The target is endoribonuclease YbeY from Spirochaetota.

Target sequence: MCNVEIMNQTSYQIRNIEKLIENVLNLLKYEEETEVSIVFSDNKMIQELNLKYRNKDYPTDVLSFPAEMDHFLGDIVISLEKAKEQGEDFKKEVEMLLVHGLLHLLGYDHETNEEDYEKMMSLQNELLEKKSEDITIQ

Starting nanobody, numbered sequentially rather than by an antibody scheme: QVQLVESGGGLVQPGGSLRLSCVASGFTISGKNMNWFRQAPGKEREFVAGVIANIDFIYYADSVKGRFTVSRDDAKNTVYLQMNSLKPEDTGVYYCKRNALKDGEGLWGQGTQVTVSS

Modelled complex:
């Protein structure tokens, strides 16, 4: 079971996030009780985070901040503004960013080389194809 | 029981300052993402400031950035909102919020009224 904390700084209303995260964790065979924090932001907030923690002064689409605590995976920050700008399908783009951020919290991409990146992206695509929960955005 | 109680609101002149407090009971604020919201008469509730506790990051709405400061005292289980250079536009009911663990409304306090008027 995964408890999801949501901080939403945007005017969009997004539902079914907890079910999506739990579905994806089950597909990954993640069996521990845990918690994850999701922050929906604009470009300005995520750009501030990107500059502070990645030394890159531009808005990215998603950032993940793993926690060093039992039963808390960490925070996923998603710019809904960036997702709207770059995605052909806003809902599917946000779902992809959630899965991407979750994989980072779980430690995929710790060894940043071409092979590990390709394995992470392949897993990400598999999860998006196999998931049975969809979010809604209003 | 779990609750948040705001205090420190009042009537203040433009350019003045107020410090709001949010005392938590029934849970510990340490490690929790806590937020401040406000609601002006006839308007929707709007975000003011929030904390990402894991990385100790504080984010402010553009309308209050540079004038408002969030802090907390874990020993008193209290979150603060220091409001400086207050403007009539800052008038409203200020709410403290802990994010929900589910697709629901989080835990909200009762609110405290702030009125900025000459």
């Amino acid at each position: 079971m995964c408890n999801v904390e949501i901080m939403n700084q945007t005017s969009y209303q997004i539902r079914n996030i907890e079910k999506l995260i739990e579905n994806v964790l089950n597909l990954l065979k993640y069996e521990e009780e845990t918690e994850v924090s999701i922050v929906f932001s604009d470009n300005k907030m995520i750009q501030e985070l990107n500059l502070k923690y990645r030394n890159k002064d531009y808005p990215t689409d998603v950032l993940s901040f793993p926690a060093e605590m039992d039963h808390f995976l960490g925070d996923i920050v998603i710019s809904l503004e960036k997702a709207k700008e770059q995605g052909e399908d806003f809902k599917k783009e946000v779902e992809m960013l959630l899965v991407h951020g979750l994989l980072h919290l779980l430690g995929y991409d710790h060894e940043t080389n071409e092979e590990d990146y390709e394995k992470m992206m392949s897993l990400q695509n598999e999860l998006l194809e196999k998931k049975s929960e969809d979010i809604t955005i209003q | 029981q779990v609750q948040l109680v705001e205090s420190g609101g009042g009537l203040v002149q433009p350019g003045g300052s107020l410090r709001l407090s949010c005392v938590a009971s029934g849970f510990t604020i340490s490690g929790k993402n806590m937020n401040w919201f406000r609601q002006a008469p006839g308007k929707e509730r709007e975000f003011v400031a929030g904390v990402i506790a894991n990385i100790d990051f504080i984010y402010y709405a553009d309308s209050v950035k540079g004038r408002f400061t969030v802090s907390r005292d874990d020993a008193k289980n209290t979150v603060y909102l220091q409001m400086n250079s207050l403007k009539p536009e800052d008038t409203g009911v200020y709410y403290c919020k802990r994010n929900a663990l589910k697709d629901g409304e989080g835990l909200w306090g009762q609110g405290t009224q702030v009125t900025v008027s000459s």

All structures and outcomes here are computational predictions, and none has been tested experimentally.

## Mutant 1

The nanobody substitutions N33S, Y59T and K102H together are predicted to be severely damaging. In the starting design, which is the first reference, N33 in CDR1 hydrogen bonds to target S37, Y59 in CDR2 rests against target Q9 and M45, and K102 in CDR3 only grazes the target. The mutant cannot be placed reliably. Shortening residues 33 and 59 may remove useful contacts, but the effects cannot be separated, and the reference stays.

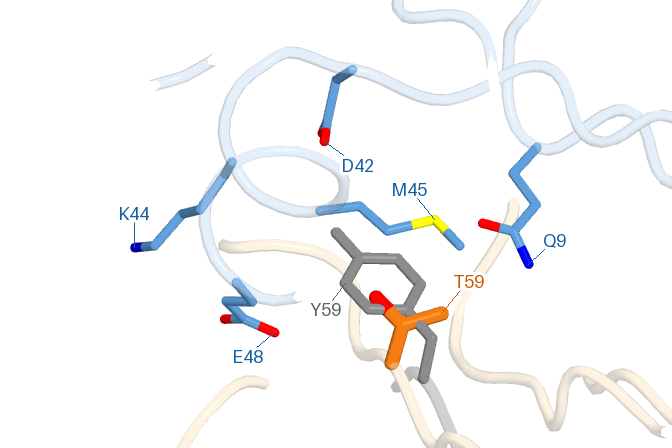
Y59T near target Q9, K44, M45 and E48, with the old side chain gray, the new one orange and target residues blue. Only one of the repeated predictions is pictured each time, with dashes for its possible hydrogen bonds; the text follows the consensus of the predictions, so the two can differ.

## Mutant 2

G31H, in CDR1, outperforms the reference in silico. Glycine makes no lasting contact, whereas histidine hydrogen bonds to target E35 and lies against target M69 and F72. A ring with polar nitrogens plausibly suits this mix of acidic and hydrophobic neighbors. Next door, binder K32 gains a salt bridge to E35, and binder I52 and F57 pick up target L49 and Y53, respectively. This mutant becomes the reference.

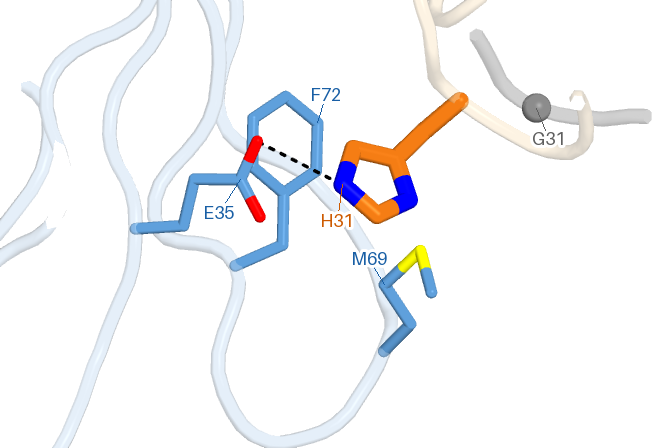
G31H with target E35, M69 and F72.

## Mutant 3

R98H, in CDR3, is predicted to be harmless but brings no clear gain. Arginine and histidine both just brush target E5. Binder N99 gains a hydrogen bond to the backbone of target I6 while losing its packing with target E5 and M7, and binder I52 loses target L49. Position 98 appears peripheral, and the substitution is not kept.

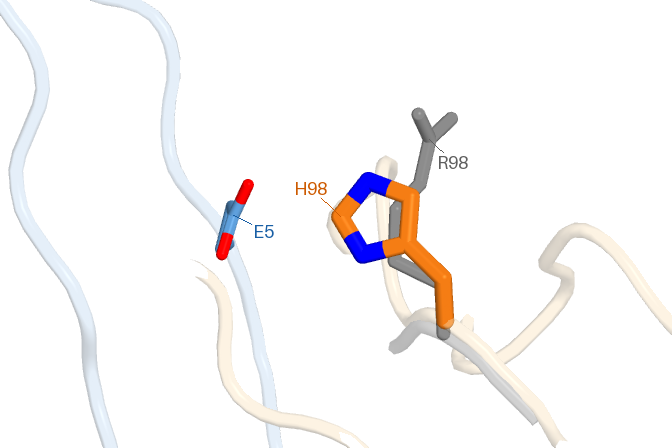
R98H beside target E5.

## Mutant 4

Combining Y59W, R98H and D103S is predicted to stabilize the complex. Tryptophan keeps the tyrosine's contacts with target M45 and E48 and also reaches K44 on the same helix. H98 remains marginal, and S103 in CDR3 gives up the aspartate's contact with target R15 and its hydrogen bond to the backbone of target N16.

Since R98H alone changes little, the larger ring is a plausible source of the gain, though D103S may contribute. All three substitutions enter the reference.

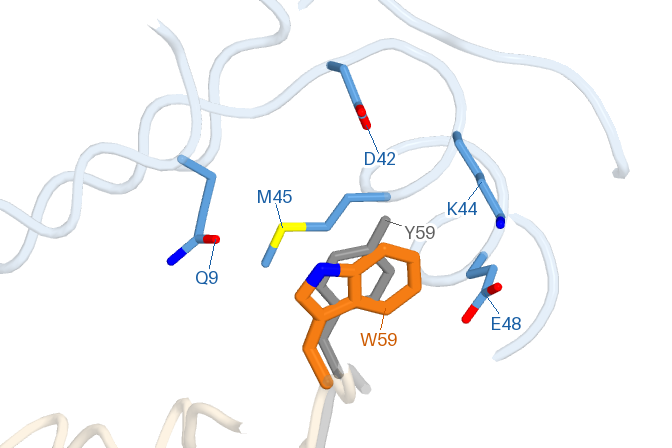
Y59W with target Q9, K44, M45 and E48.

## Mutant 5

With N33Y, N54E and K102V, the nanobody underperforms badly in silico. In the reference, N33 hydrogen bonds to target S37 and D75, and through its backbone to target E5. N54 in CDR2 hydrogen bonds to D75 and the backbone of target F65, while K102 is hardly involved.

No dependable binding mode emerges for the mutant. Tyrosine may be too bulky at 33, and glutamate at 54 would bring negative charge toward D75, but neither is tested alone. The reference is retained.

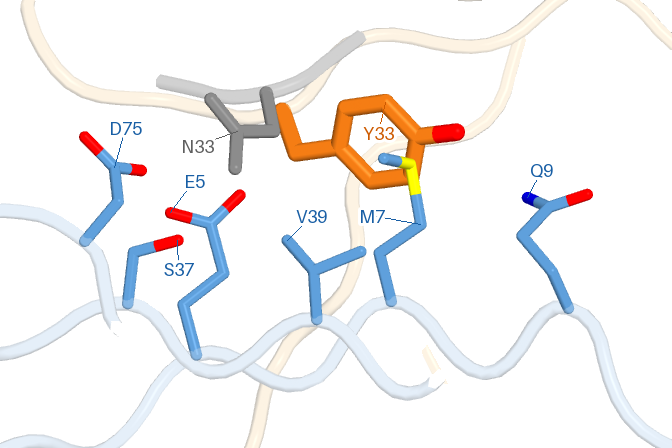
N33Y, laid onto the reference pose, with target E5, M7, S37, V39 and D75.

## Mutant 6

The pair N33D and H98R is predicted to destabilize the complex strongly. D33 still hydrogen bonds to target S37, but the asparagine's bonds to target E5 and D75 disappear, and its carboxylate now sits near that of D75. R98 has no persistent partner. Because exchanging arginine and histidine at 98 matters little in mutant 3, charge repulsion at 33 is the likelier cause. Neither substitution is kept.

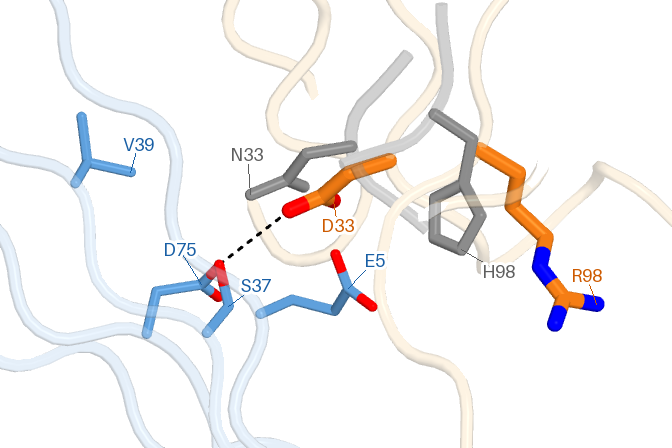
N33D and H98R with target E5, S37, V39 and D75.

## Mutant 7

I52V and D56V, both in CDR2, are together predicted to be very harmful. Binder I52 sits against target V39 and D75, which the shorter valine scarcely reaches, and binder N33 loses its hydrogen bond to D75. Residue 56 only skims target K52 and Y53 in either form. The missing methyl group at 52 may leave a gap in the interface, although an effect of V56 on the loop cannot be excluded. The reference stands.

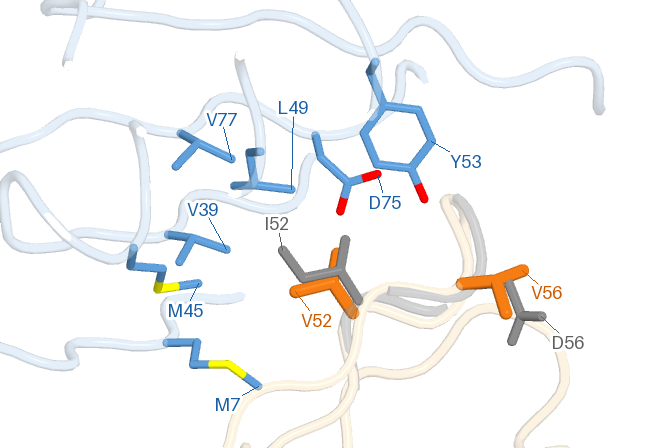
I52V and D56V with target V39, L49, Y53 and D75.

## Mutant 8

N33L with L101R is predicted to be tolerated, performing about as well as the reference. Leucine gives up the side-chain hydrogen bonds to target S37 and D75, but keeps the backbone bond to target E5 and spreads across target I6, M7, S37 and V39. Nonpolar packing by a side chain close to asparagine in size may compensate for the lost bonds. Residue 101 in CDR3 stays at the fringe, near target V4. The pair is not carried forward.

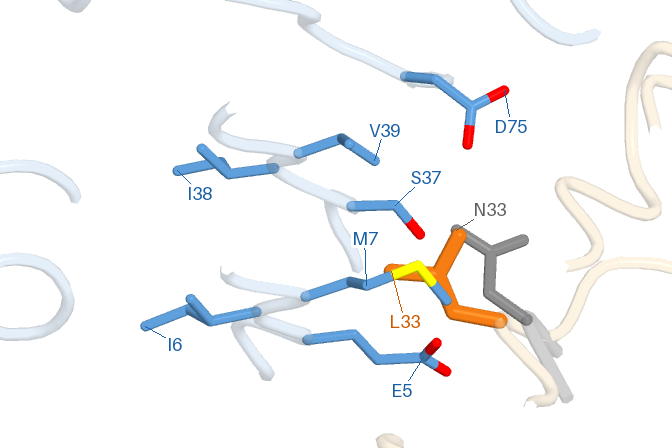
N33L with target E5, I6, M7, S37, V39 and D75.

## Mutant 9

Introducing F57L and N99L is predicted to be highly damaging. In the reference, F57 in CDR2 covers target L49, K52 and Y53, and N99 in CDR3 lies along target I6 and M7, hydrogen bonding to the I6 backbone. The model finds no convincing placement for the mutant. Leucine offers neither a flat aromatic face nor a hydrogen-bonding side chain, so either loss could be responsible. The reference is unchanged.

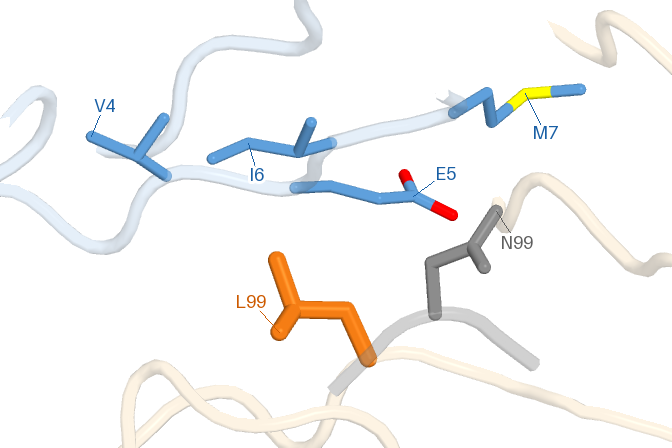
N99L near target V4, E5, I6 and M7.

## Mutant 10

The mutant carrying K32Y and W59Y underperforms the reference in silico. Y32 forfeits the lysine's salt bridge to target E35 and finds no replacement. The nanobody shifts, and binder H31 loses its hydrogen bond to E35 and its contacts with target M69 and F72. Y59 moves from target K44 and E48 toward M7 and V39, retaining M45.

Tyrosine at 59 coexists with the H31 contacts in mutant 2, which suggests that K32 helps hold CDR1 in place. Both substitutions are dropped.

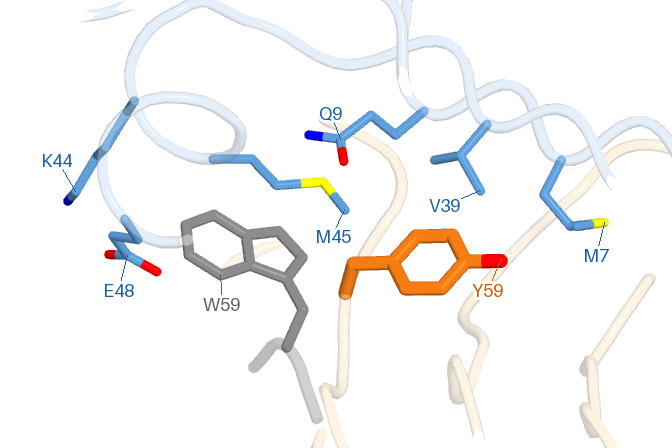
W59Y with target M7, V39, K44, M45 and E48.

## Mutant 11

H31G together with L101R is predicted to be harmful. Returning to glycine removes the histidine's contacts with target E35, M69 and F72. R101 engages more than leucine does, contacting target N3 and E35 and forming a backbone hydrogen bond with N3, but this apparently does not make up the loss. The result fits the benefit of G31H alone, and the reference keeps H31 and L101.

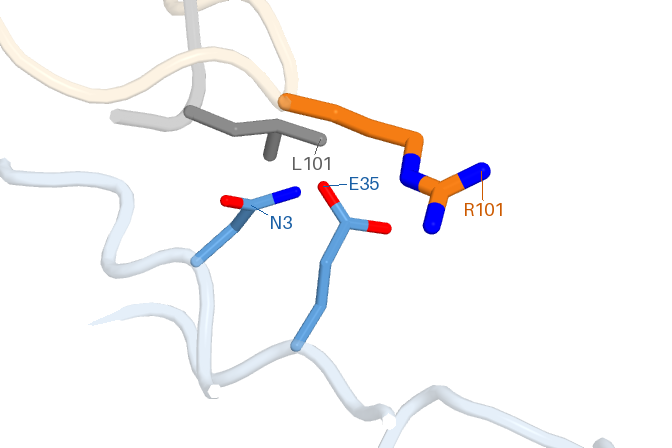
L101R with target N3 and E35, the reference binder laid onto the mutant's pose.

## Mutant 12

On its own, N33T is predicted to destabilize the complex. Threonine preserves the backbone hydrogen bond to target E5 and touches target M7, but loses the bonds to target S37 and D75. New contacts from binder F47 and N54 do not rescue it. This short, branched side chain seems to provide neither asparagine's polar reach nor leucine's broad packing. N33 stays.

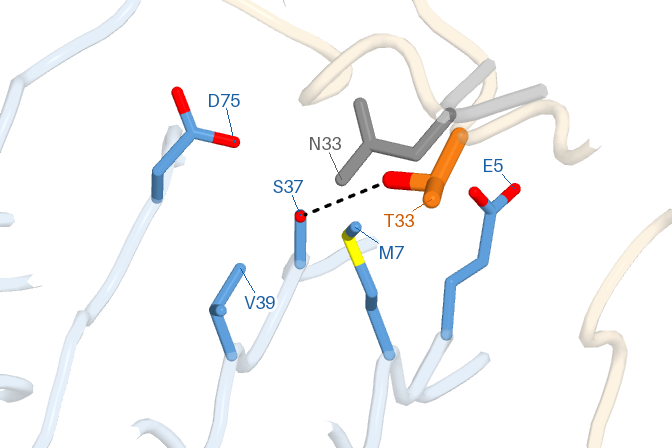
N33T with target E5, M7, S37, V39 and D75.

## Mutant 13

W59F plus H98L is predicted to be advantageous. Phenylalanine keeps target M45 and trades K44 and E48 for M7 and Q9. L98 makes no sustained target contact, while neighboring binder N99 regains its packing with target E5.

A compact nonpolar ring may fit well between the two methionines, so ring size alone does not account for the results at 59. L98 could also help indirectly, and the two effects are not separated. This mutant becomes the reference.

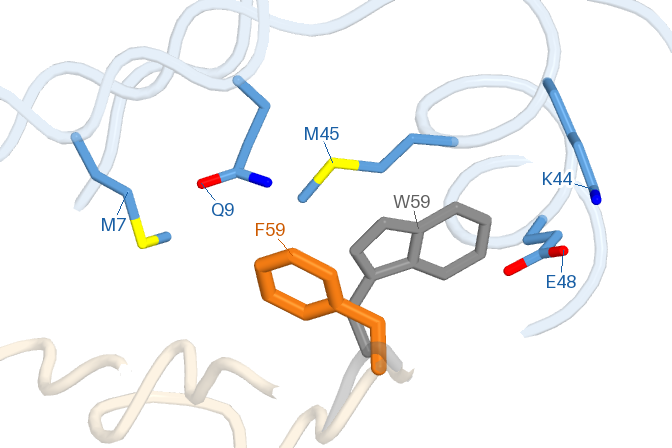
W59F with target M7, Q9, K44, M45 and E48.

## Mutant 14

L101P is predicted to be neutral. Leucine leans on target E5, whereas proline makes only glancing contacts along target N3 to I6 and with E18. The position seems permissive, as the leucine's packing can go at little cost. With no clear gain, the reference keeps L101.

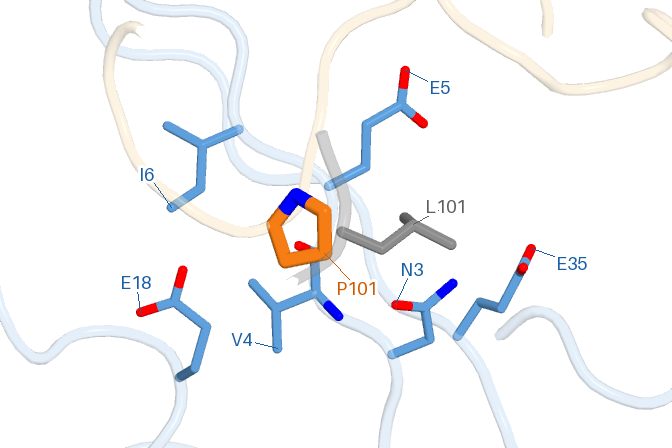
L101P with target N3, V4, E5, I6 and E18.

## Mutant 15

The combination of H31I, N54M and D56M falls far below the reference in silico. I31 retains target M69 but loses F72 and the hydrogen bond to E35. M54 nestles among target F65, A67, F72 and G74, yet cannot reproduce the asparagine's bonds to D75 and the F65 backbone. Residue 56 remains marginal. Nonpolar side chains probably leave these polar target groups poorly satisfied, though the share of each substitution is unknown. None is kept.

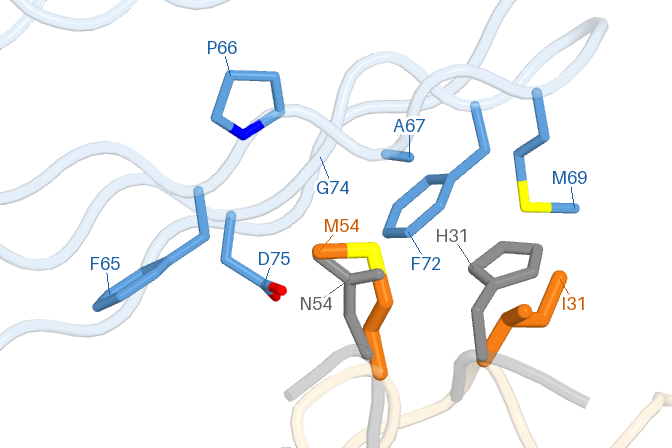
N54M and H31I with target F65, A67, M69, F72, G74 and D75.

## Mutant 16

Pairing I52V with I55L in CDR2 is predicted to be severely harmful. L55 preserves the isoleucine's contacts with target Y53 and F65, including its backbone hydrogen bond to Y53. V52, however, leaves target V39 and D75 for M7. Binder H31 also loses its hydrogen bond to target E35, and binder N54 its bond to the F65 backbone. Both mutants containing I52V fare very poorly, which implicates valine without isolating it. The reference holds.

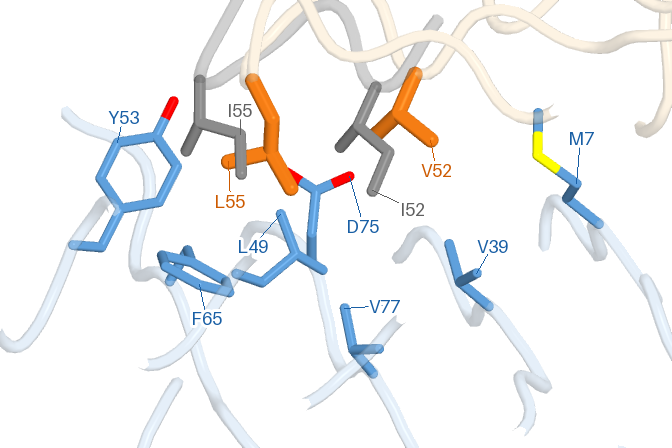
I55L and I52V with target M7, V39, Y53, F65 and D75.

## The best design and what the target favors

Mutant 13 is the best overall, carrying G31H, Y59F, R98L and D103S relative to the start. It far outperforms the starting nanobody in silico, and its interface is predicted with confidence.

Final sequence: QVQLVESGGGLVQPGGSLRLSCVASGFTISHKNMNWFRQAPGKEREFVAGVIANIDFIFYADSVKGRFTVSRDDAKNTVYLQMNSLKPEDTGVYYCKLNALKSGEGLWGQGTQVTVSS

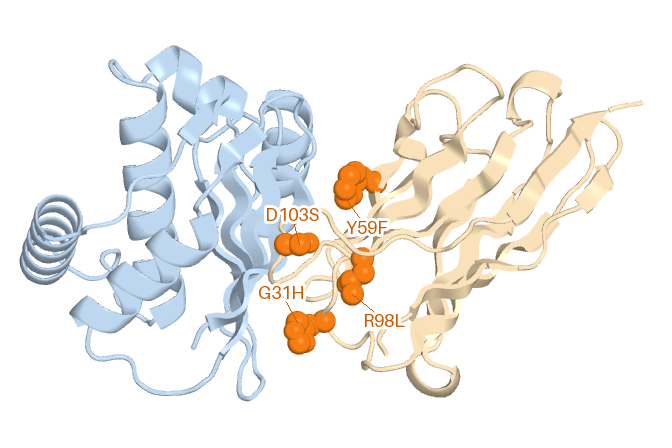
The final complex, with the target pale blue, the nanobody pale orange and side chains that differ from the start as orange spheres.

The predictions favor an interface carried mainly by CDR1 and CDR2. In CDR1, histidine at 31 pairs a hydrogen bond to target E35 with packing against M69 and F72, and it is the only gain traced to a single substitution. Lysine at 32 complements E35. Position 33 favors asparagine, with leucine tolerated in the one combination tried.

In CDR2, the models favor isoleucine at 52 against target V39, asparagine at 54 for target D75 and the F65 backbone, and a hydrophobic residue at 55 against target Y53 and F65. Aromatic rings suit 57, by target L49 and K52, and 59, where the best design places phenylalanine against target M7, Q9 and M45. In CDR3, N99 along target E5 to M7 appears worth keeping, while 98 and 101 have more latitude. Most of these preferences rest on combined substitutions.

The predictions argue against acidic side chains near target D75, short or very bulky residues at 33, a shorter side chain at 52, and trading away the polar groups at 31, 32 and 54.